Client: A leucine, the second of two side by side in a helix, catches my eye in this target, a nucleotide-binding universal stress protein of the UspA family from Nakamurella.

The target sequence is: MNDPRTDVGQILVAVDGSPASLEALRHAHRMATLLGDELVAVTAWQPFRRLVLPPPTAHPQEAAEQLLAASVIEAFRGQVTPLVRTMVVEGDPADCLVKLSRDADLLVVGSRGHSGLAGAVLGSVSAHCAAHAHCSVLVVHAPPGAAAAEDAEAAVESPDPAERIVVTY

The starting nanobody is: EVQLVESGGGLVQTGDSLRLSCAASGSSSSILFAAWFRQAPGKQRELVARVLPFDKTKYADFAKVRFTISRDTAKQTVYLQMSSLRPEDTAVYYCAVFIGLNPYWGQGTQVTVSS

This is the structural model for those sequences.
């Protein structure tokens, strides 16, 4: 026996609600379907770090769960919602994703984070995952038009909408 | 434009071996992920095997003992080595590859296994 990979594999996708993370989710689903892997969508959340004025009514974990559910619906709007296992985890997003990557065949992340509910951020997270994950990492850019509409001050990106950066280890 | 050329199919007898090849051309980027699918008459297309970077492989149950997926990155070519072929392996075999995030499909190569 020379092939230890005989069971269902996992593709892990990090979701923070940003256009890049939604595009990452769409691509991760296409890849999971083609490659015969399970798709697991993950959002990390952190407890409040310091005392502030009266906190929001939603607990950070509940906000992350709602963000993740809404993200799946939005990513597949107008389609039969695919089977996607969802998971929220407490902790620093970068550290959590690196830890989870030990059990994944592939980690998919957006190239840039976006202010999301529950404080999930993917910007520096994608860089950290690319450096430290225990599996291959794919970095997905948002399409120029959609990203610009949701991020009014988005930086000018390459005009080539077909450019997507793939990072592997 | 990316082009995939599948070859190596044909008519063989039960117990024979075949090696399918899928060669990619028309791209400066390497194949990162690849898969073989098959579709028998009247059946749904099904995954046979796939390979991710660092030779992380997965096989369908029917294939995990008898088939081996591999690739040669220098030749931009993906292989499926099939051994101990059976009549139920008769199908059109399709190569699929990822260059970047985009999948590309071959046109298929027929494998027919007679008893």
């Amino acid at each position: 026996m020379n092939d230890p990979r005989t069971d269902v594999g996992q593709i892990l996708v990090a979701v923070d609600g940003s256009p890049a993370s939604l595009e990452a989710l769409r691509h991760a689903h296409r890849m999971a379907t083609l490659l015969g892997d399970e798709l697991v969508a993950v959002t990390a959340w952190q407890p409040f770090r310091r005392l502030v004025l009266p906190p929001p009514t939603a607990h950070p974990q509940e906000a992350a769960e709602q963000l993740l559910a809404a993200s799946v619906i939005e990513a597949f709007r107008g389609q039969v919602t695919p089977l996607v296992r969802t998971m929220v985890v407490e902790g620093d997003p970068a550290d959590c994703l690196v830890k989870l990557s030990r059990d994944a065949d592939l980690l998919v992340v957006g190239s840039r984070g976006h202010s999301g509910l529950a404080g999930a951020v993917l910007g520096s997270v994608s860089a950290h995952c690319a450096a430290h994950a225990h599996c291959s990492v794919l970095v997905v850019h948002a399409p120029p038009g959609a990203a610009a509409a949701e991020d009014a001050e988005a930086a000018v990106e390459s005009p080539d909408p077909a450019e997507r950066i793939v990072v592997t280890y | 434009e990316v082009q995939l050329v599948e070859s190596g199919g044909g008519l063989v007898q039960t117990g024979d071996s075949l090696r399918l090849s899928c060669a990619a051309s028309g791209s400066s980027s390497s194949i990162l992920f690849a898969a073989w699918f098959r579709q028998a008459p009247g059946k749904q297309r099904e995954l046979v095997a796939r390979v991710l970077p660092f030779d992380k492989t997965k096989y369908a149950d029917f294939a995990k003992v008898r088939f081996t997926i591999s690739r040669d990155t220098a030749k931009q070519t993906v292989y499926l080595q099939m051994s101990s072929l059976r009549p139920e392996d008769t199908a059109v075999y399709y190569c699929a590859v990822f260059i970047g995030l985009n999948p590309y499909w071959g046109q298929g190569t027929q494998v027919t296994v007679s008893s």

Consultant: All structures and binding effects here are computed predictions, not laboratory measurements. Numbering is sequential along each chain and follows no antibody scheme. The starting nanobody, our running best, has no reliable placement on the target.

Client: Would Ser29Leu, in the binder's CDR1, strengthen its grip?

Consultant: No, the predicted grip weakens. A small hydroxyl side chain becomes a greasy one, but neither version docks convincingly, so no contact explains the loss.

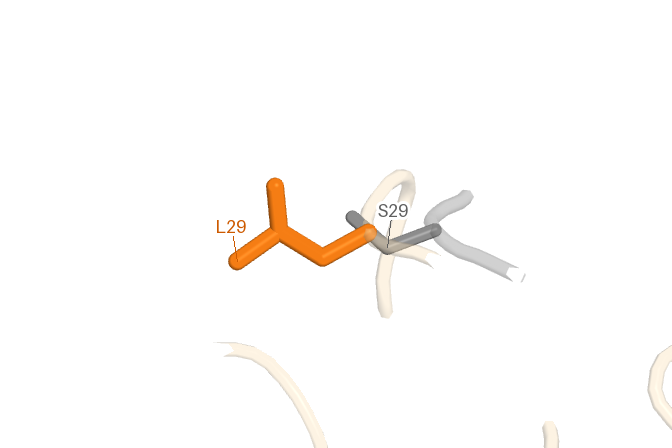
Ser29Leu, with no target residue near enough to draw; close-ups show old side chains in gray, new ones in orange and target residues in blue. Here and below, any dashes link polar atoms that lie close in one sampled model; some don't hold up in repeat predictions, and the text doesn't count them.

Client: Might Arg50Ser/Leu52Ile, in CDR2, bind more poorly?

Consultant: Yes, poorer binding is expected. The pair removes a positive charge and moves a hydrophobic branch closer to the backbone. Placement stays uncertain, and neither substitution can be singled out.

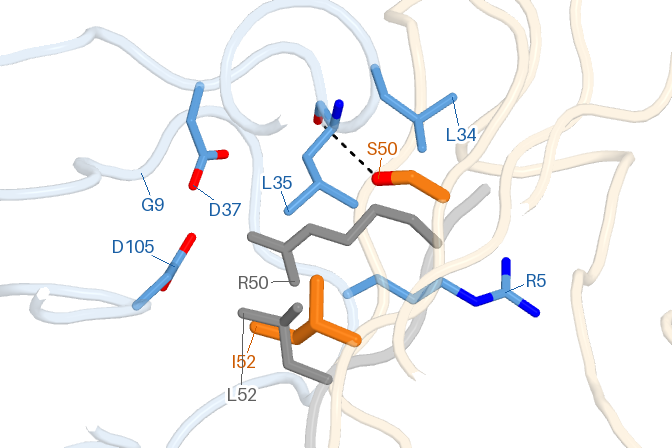
Arg50Ser/Leu52Ile, with target residues including Leu35, Asp37 and Asp105.

Client: Claim: Ala35Ile/Arg50His is a better binder than the running best. Agree or disagree?

Consultant: Disagree; it is predicted to bind worse. CDR1 gains bulk while CDR2 trades arginine for a shorter, mostly neutral ring. There are no trustworthy contacts to interpret.

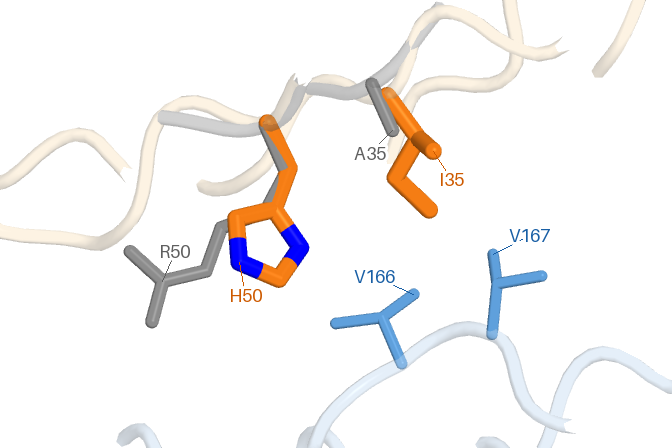
Ala35Ile/Arg50His with target Val166 and Val167, the old binder laid onto the new pose.

Client: Would Arg50Thr alone strengthen the grip?

Consultant: No, it weakens the modelled grip. This trial isolates binder position 50, suggesting that arginine's charge or reach is useful, although the pose remains unresolved.

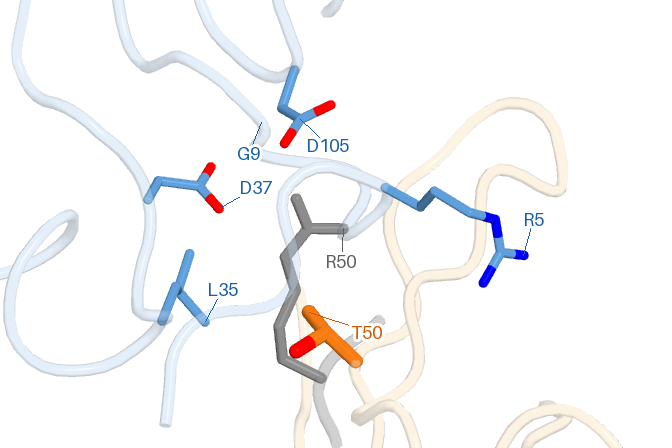
Arg50Thr, with target residues including Leu35, Asp37 and Asp105.

Client: Might Phe54Tyr/Lys56Phe be expected to bind more poorly?

Consultant: Yes, poorer binding is predicted. CDR2 gains a hydroxyl and swaps a charge for an aromatic ring. Without a dependable pose, the cause stays open.

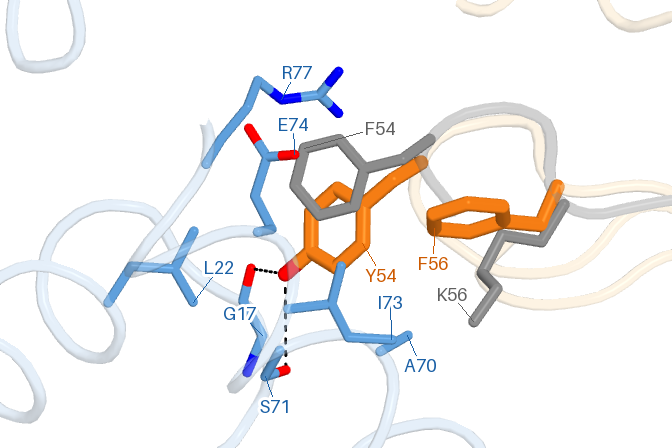
Phe54Tyr/Lys56Phe with target residues including Leu22, Ile73 and Glu74, the old binder laid onto the new pose.

Client: Claim: Leu101Pro, in CDR3, improves on the running best. Do you agree?

Consultant: I disagree; computed binding is worse. Proline restricts the backbone and removes its amide hydrogen, but the docking is too uncertain to show whether either matters.

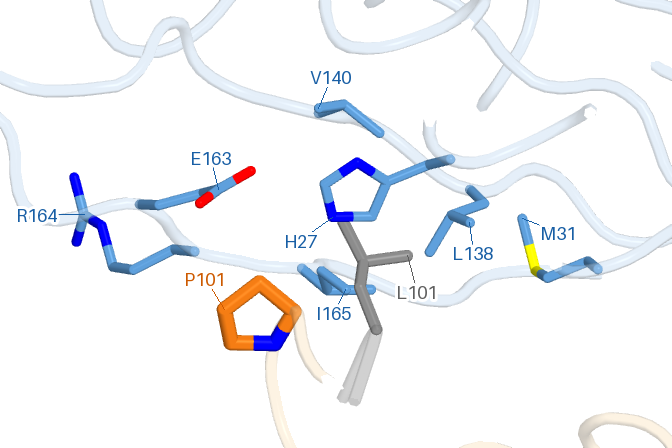
Leu101Pro, with target residues including His27, Met31 and Leu138.

Client: Would Lys58Tyr/Leu101Thr tighten the binder's hold?

Consultant: No, the predicted hold loosens. CDR2 loses a charge and CDR3 loses hydrophobic surface, again with no settled pose. Both replacements of binder Leu101 fare worse, though this one is not isolated.

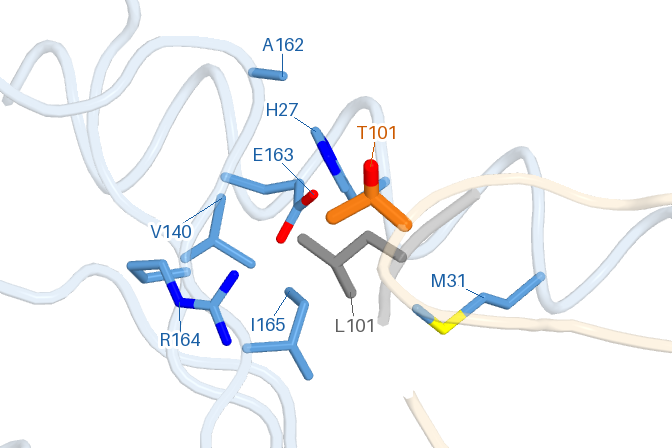
Leu101Thr, with target residues including His27, Met31 and Val140.

Client: Might Leu32Thr, in CDR1, bind more poorly?

Consultant: Yes, it is expected to. Threonine is smaller and more polar than leucine, but no reliable interface links that difference to the result.

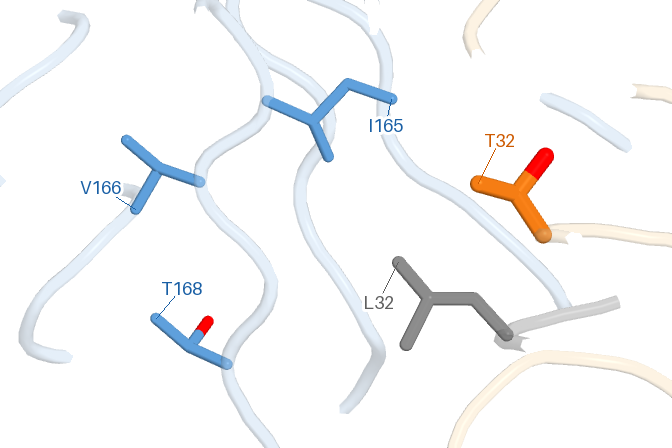
Leu32Thr, with target Ile165, Val166 and Thr168.

Client: Claim: Arg50Phe binds better than the running best. Agree or disagree?

Consultant: Disagree; the prediction is worse, and placement is still doubtful. A large ring serves no better than threonine as a stand-in, so I infer that binder position 50 needs more than bulk, perhaps the positive charge.

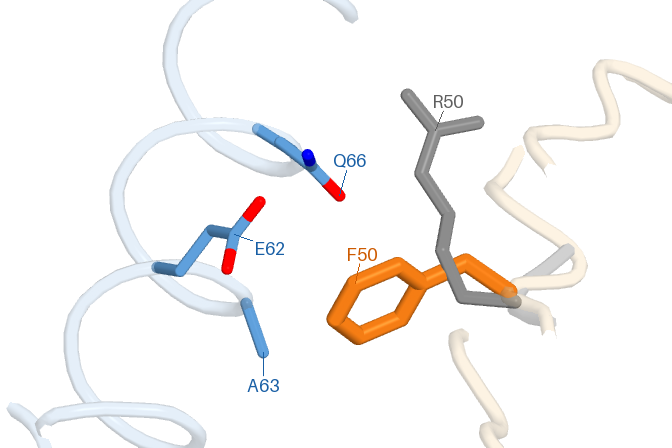
Arg50Phe with target Glu62, Ala63 and Gln66, the old binder laid onto the new pose.

Client: Would Leu52Asn/Asn102Arg strengthen the grip?

Consultant: No, the computed grip is weaker. CDR2 becomes more polar and CDR3 gains a charge, with no credible contacts to separate their effects. The starting nanobody remains the running best.

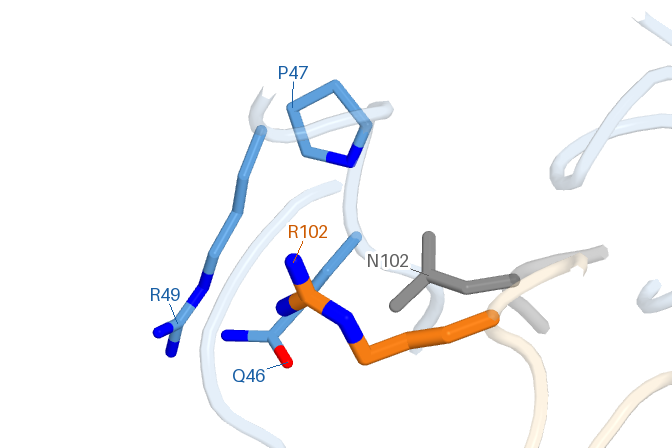
Asn102Arg with target Gln46, Pro47 and Arg49, the old binder laid onto the new pose.

Client: Might Pro103Ile, in CDR3, be expected to bind more poorly?

Consultant: No; it is predicted to bind better. Where the proline version has no reliable pose, binder Ile103 rests against the target's helical Leu34. That hydrophobic pairing may help, as may freeing the backbone from proline's ring. Pro103Ile is carried forward into the running best.

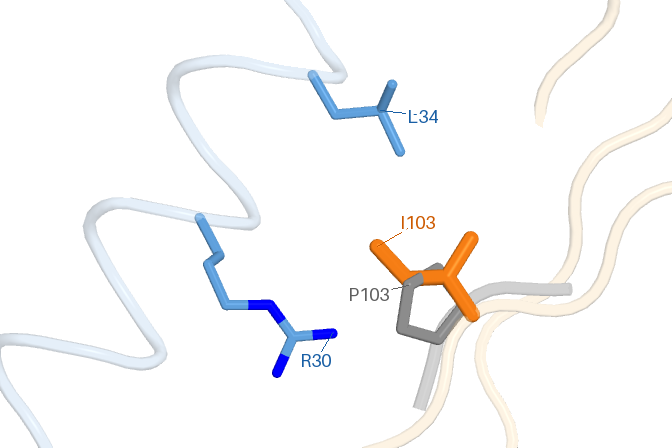
Pro103Ile, with target Arg30 and Leu34.

Client: Claim: adding Lys58Arg, in CDR2, makes a better binder than the running best. Agree or disagree?

Consultant: Agree, and the predicted gain is large. Binder Lys58 simply lies against target Asp7. Arg58 forms salt bridges with target Asp7 and Asp105 and also touches Val8 and Gly9. The charge is unchanged, so the likely advantage is arginine's longer reach and broad guanidinium group, which can engage several acidic partners.

The pose shifts too, bringing the binder's framework Leu47 onto target Leu35. Binder Lys64 loses its salt bridge to target Asp7, Leu101 its backbone hydrogen bond to target Arg30, and Ile103 its contact with target Leu34. Lys58Arg joins the running best.

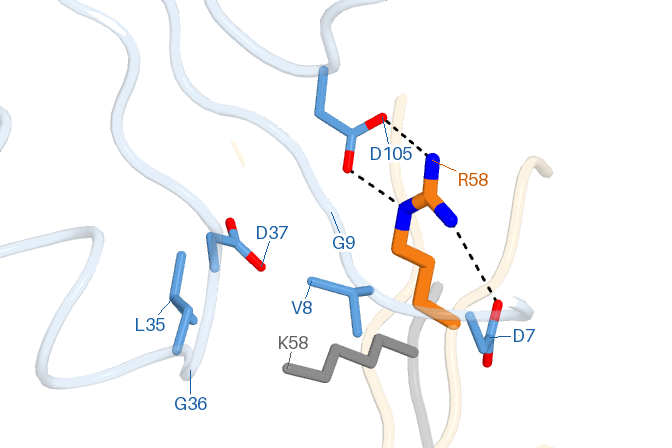
Lys58Arg, with target residues including Asp7, Val8, Gly9 and Asp105.

Client: Would Ser29Leu/Leu52Phe strengthen the grip?

Consultant: Yes, it strengthens predicted binding. Binder Leu52 touches only target Asp105, whereas Phe52 also reaches Met31 and Leu35 in the helix and Leu106 in a strand. The larger ring plausibly covers this hydrophobic patch better. Binder position 29 makes no lasting contact as either serine or leucine, so Phe52 is the likelier contributor, but the trial does not isolate it.

As the pose adjusts, binder Phe33 leaves target Met31 and Leu35 for Ser136, which Pro53 also meets. Binder Arg50 settles against target Asp105, while Lys56 loses its salt bridge there. Both substitutions are carried forward.

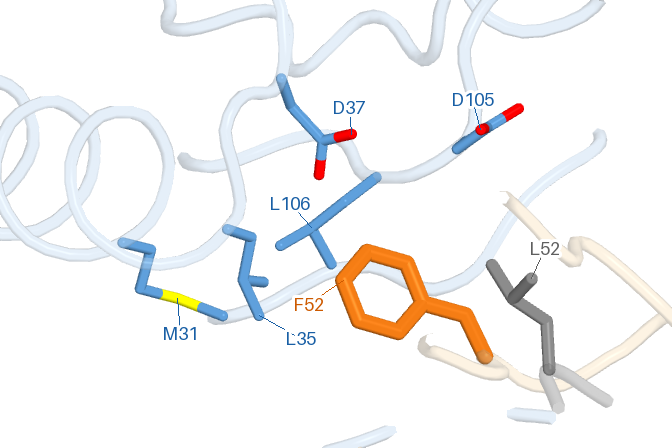
Leu52Phe, with target Met31, Leu35, Asp37, Asp105 and Leu106.

Client: Might Tyr59Gly/Phe98Leu bind more poorly?

Consultant: Yes, poorer binding is expected. In CDR2, Tyr59 lies against target Arg5, and glycine keeps no stable contact. In CDR3, Phe98 covers target Met31, Leu34 and Leu35, while leucine only grazes Met31. Either lost ring could account for the decline.

The binder also shifts. Its Leu32 gains target Leu106 and Leu138, its Phe33 trades Leu106 and Ser136 for Met31, and its Leu47 leaves Leu35. The new contacts apparently fail to compensate, and the running best stands.

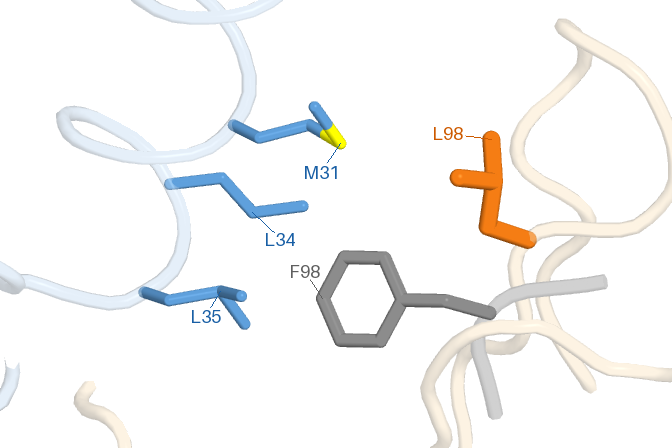
Phe98Leu, with target Met31, Leu34 and Leu35.

Client: Claim: Phe54Leu, in CDR2, is a better binder than the running best. Agree or disagree?

Consultant: Disagree; it is predicted to be about equal. Binder Phe54 touches target Cys135 and Tyr169, and leucine keeps only Cys135. In the shifted pose, binder Phe33 exchanges target Ser136 for Met31, and Ile103 regains target Leu34. The Tyr169 contact seems dispensable, or else these gains offset it. The running best keeps Phe54.

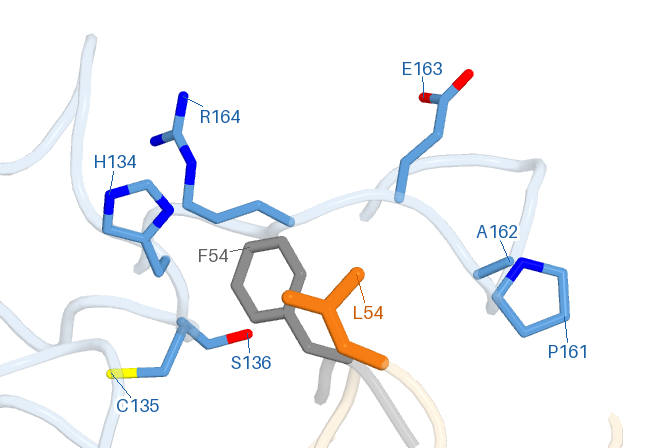
Phe54Leu with target residues including His134, Cys135 and Ser136, the old binder laid onto the new pose.

Client: Would Ser28Thr/Ser30Pro, in CDR1, strengthen the grip?

Consultant: No, modelled binding stays roughly where it was. Neither position holds a steady contact before or after, which probably explains the tolerance. Elsewhere, binder Arg58 picks up target Asp7 and Ile103 picks up target Leu34, without a clear benefit. The pair is not kept.

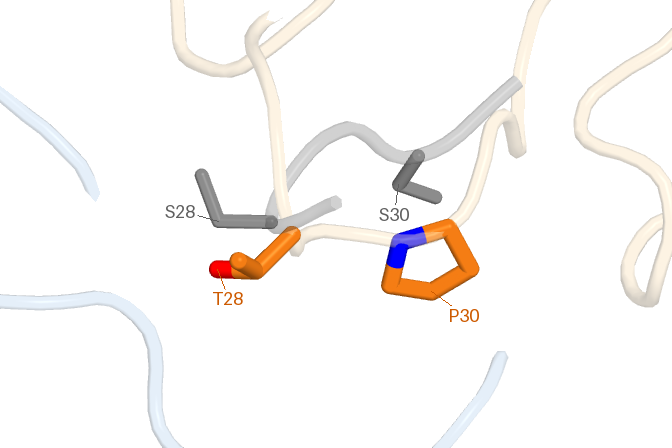
Ser28Thr/Ser30Pro, the old binder laid onto the new pose, with no target residue near enough to draw.

Client: Which design is best overall?

Consultant: The one carrying Ser29Leu/Leu52Phe/Lys58Arg/Pro103Ile. It is predicted to bind far better than the start, with a confidently modelled interface.

Its sequence is: EVQLVESGGGLVQTGDSLRLSCAASGSSLSILFAAWFRQAPGKQRELVARVFPFDKTRYADFAKVRFTISRDTAKQTVYLQMSSLRPEDTAVYYCAVFIGLNIYWGQGTQVTVSS

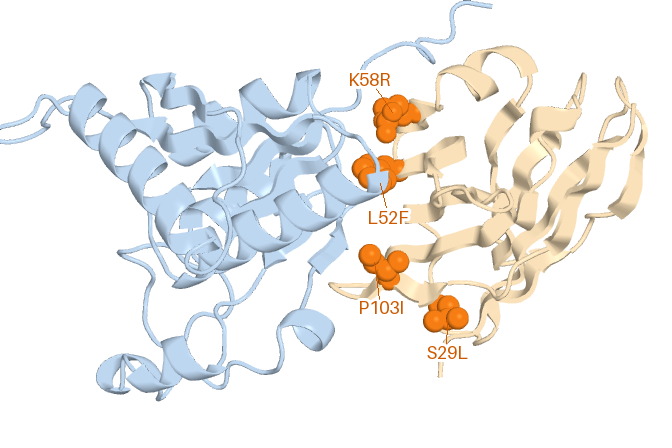
The whole final complex, with the target pale blue, the binder pale orange and side chains that differ from the start as orange spheres.

Client: So what does this target want from a binder?

Consultant: The predictions favor hydrophobic, largely aromatic cover for target Met31, Leu34 and Leu35, the leucine you first noticed. Binder Phe52 and Phe98 supply it, supported by framework Phe37, Leu47 and Trp105. Binder Phe33 extends it to target Leu106, and Leu101 meets His27 and makes a backbone hydrogen bond to Arg30.

Beside that patch, they favor arginines facing the target's acidic loops. In the final pose, binder Arg50 forms salt bridges with target Asp37 and Asp105. Binder Arg58 now pairs with Asp37 and hydrogen-bonds to the backbone of target Leu35 and Gly36. Target Arg5 lies against binder Tyr59 and shares backbone hydrogen bonds with Lys64 and Phe67.

They favor isoleucine over proline at binder position 103, although its Leu34 contact comes and goes and is absent from the final pose. Leucine at 54 and the paired changes at 28 and 30 appear tolerated. The predictions argue against replacing Arg50, returning to lysine at 58, putting proline at 101, or removing the rings at 59 and 98 together, though the evidence at 50 and 101 comes from designs with uncertain poses.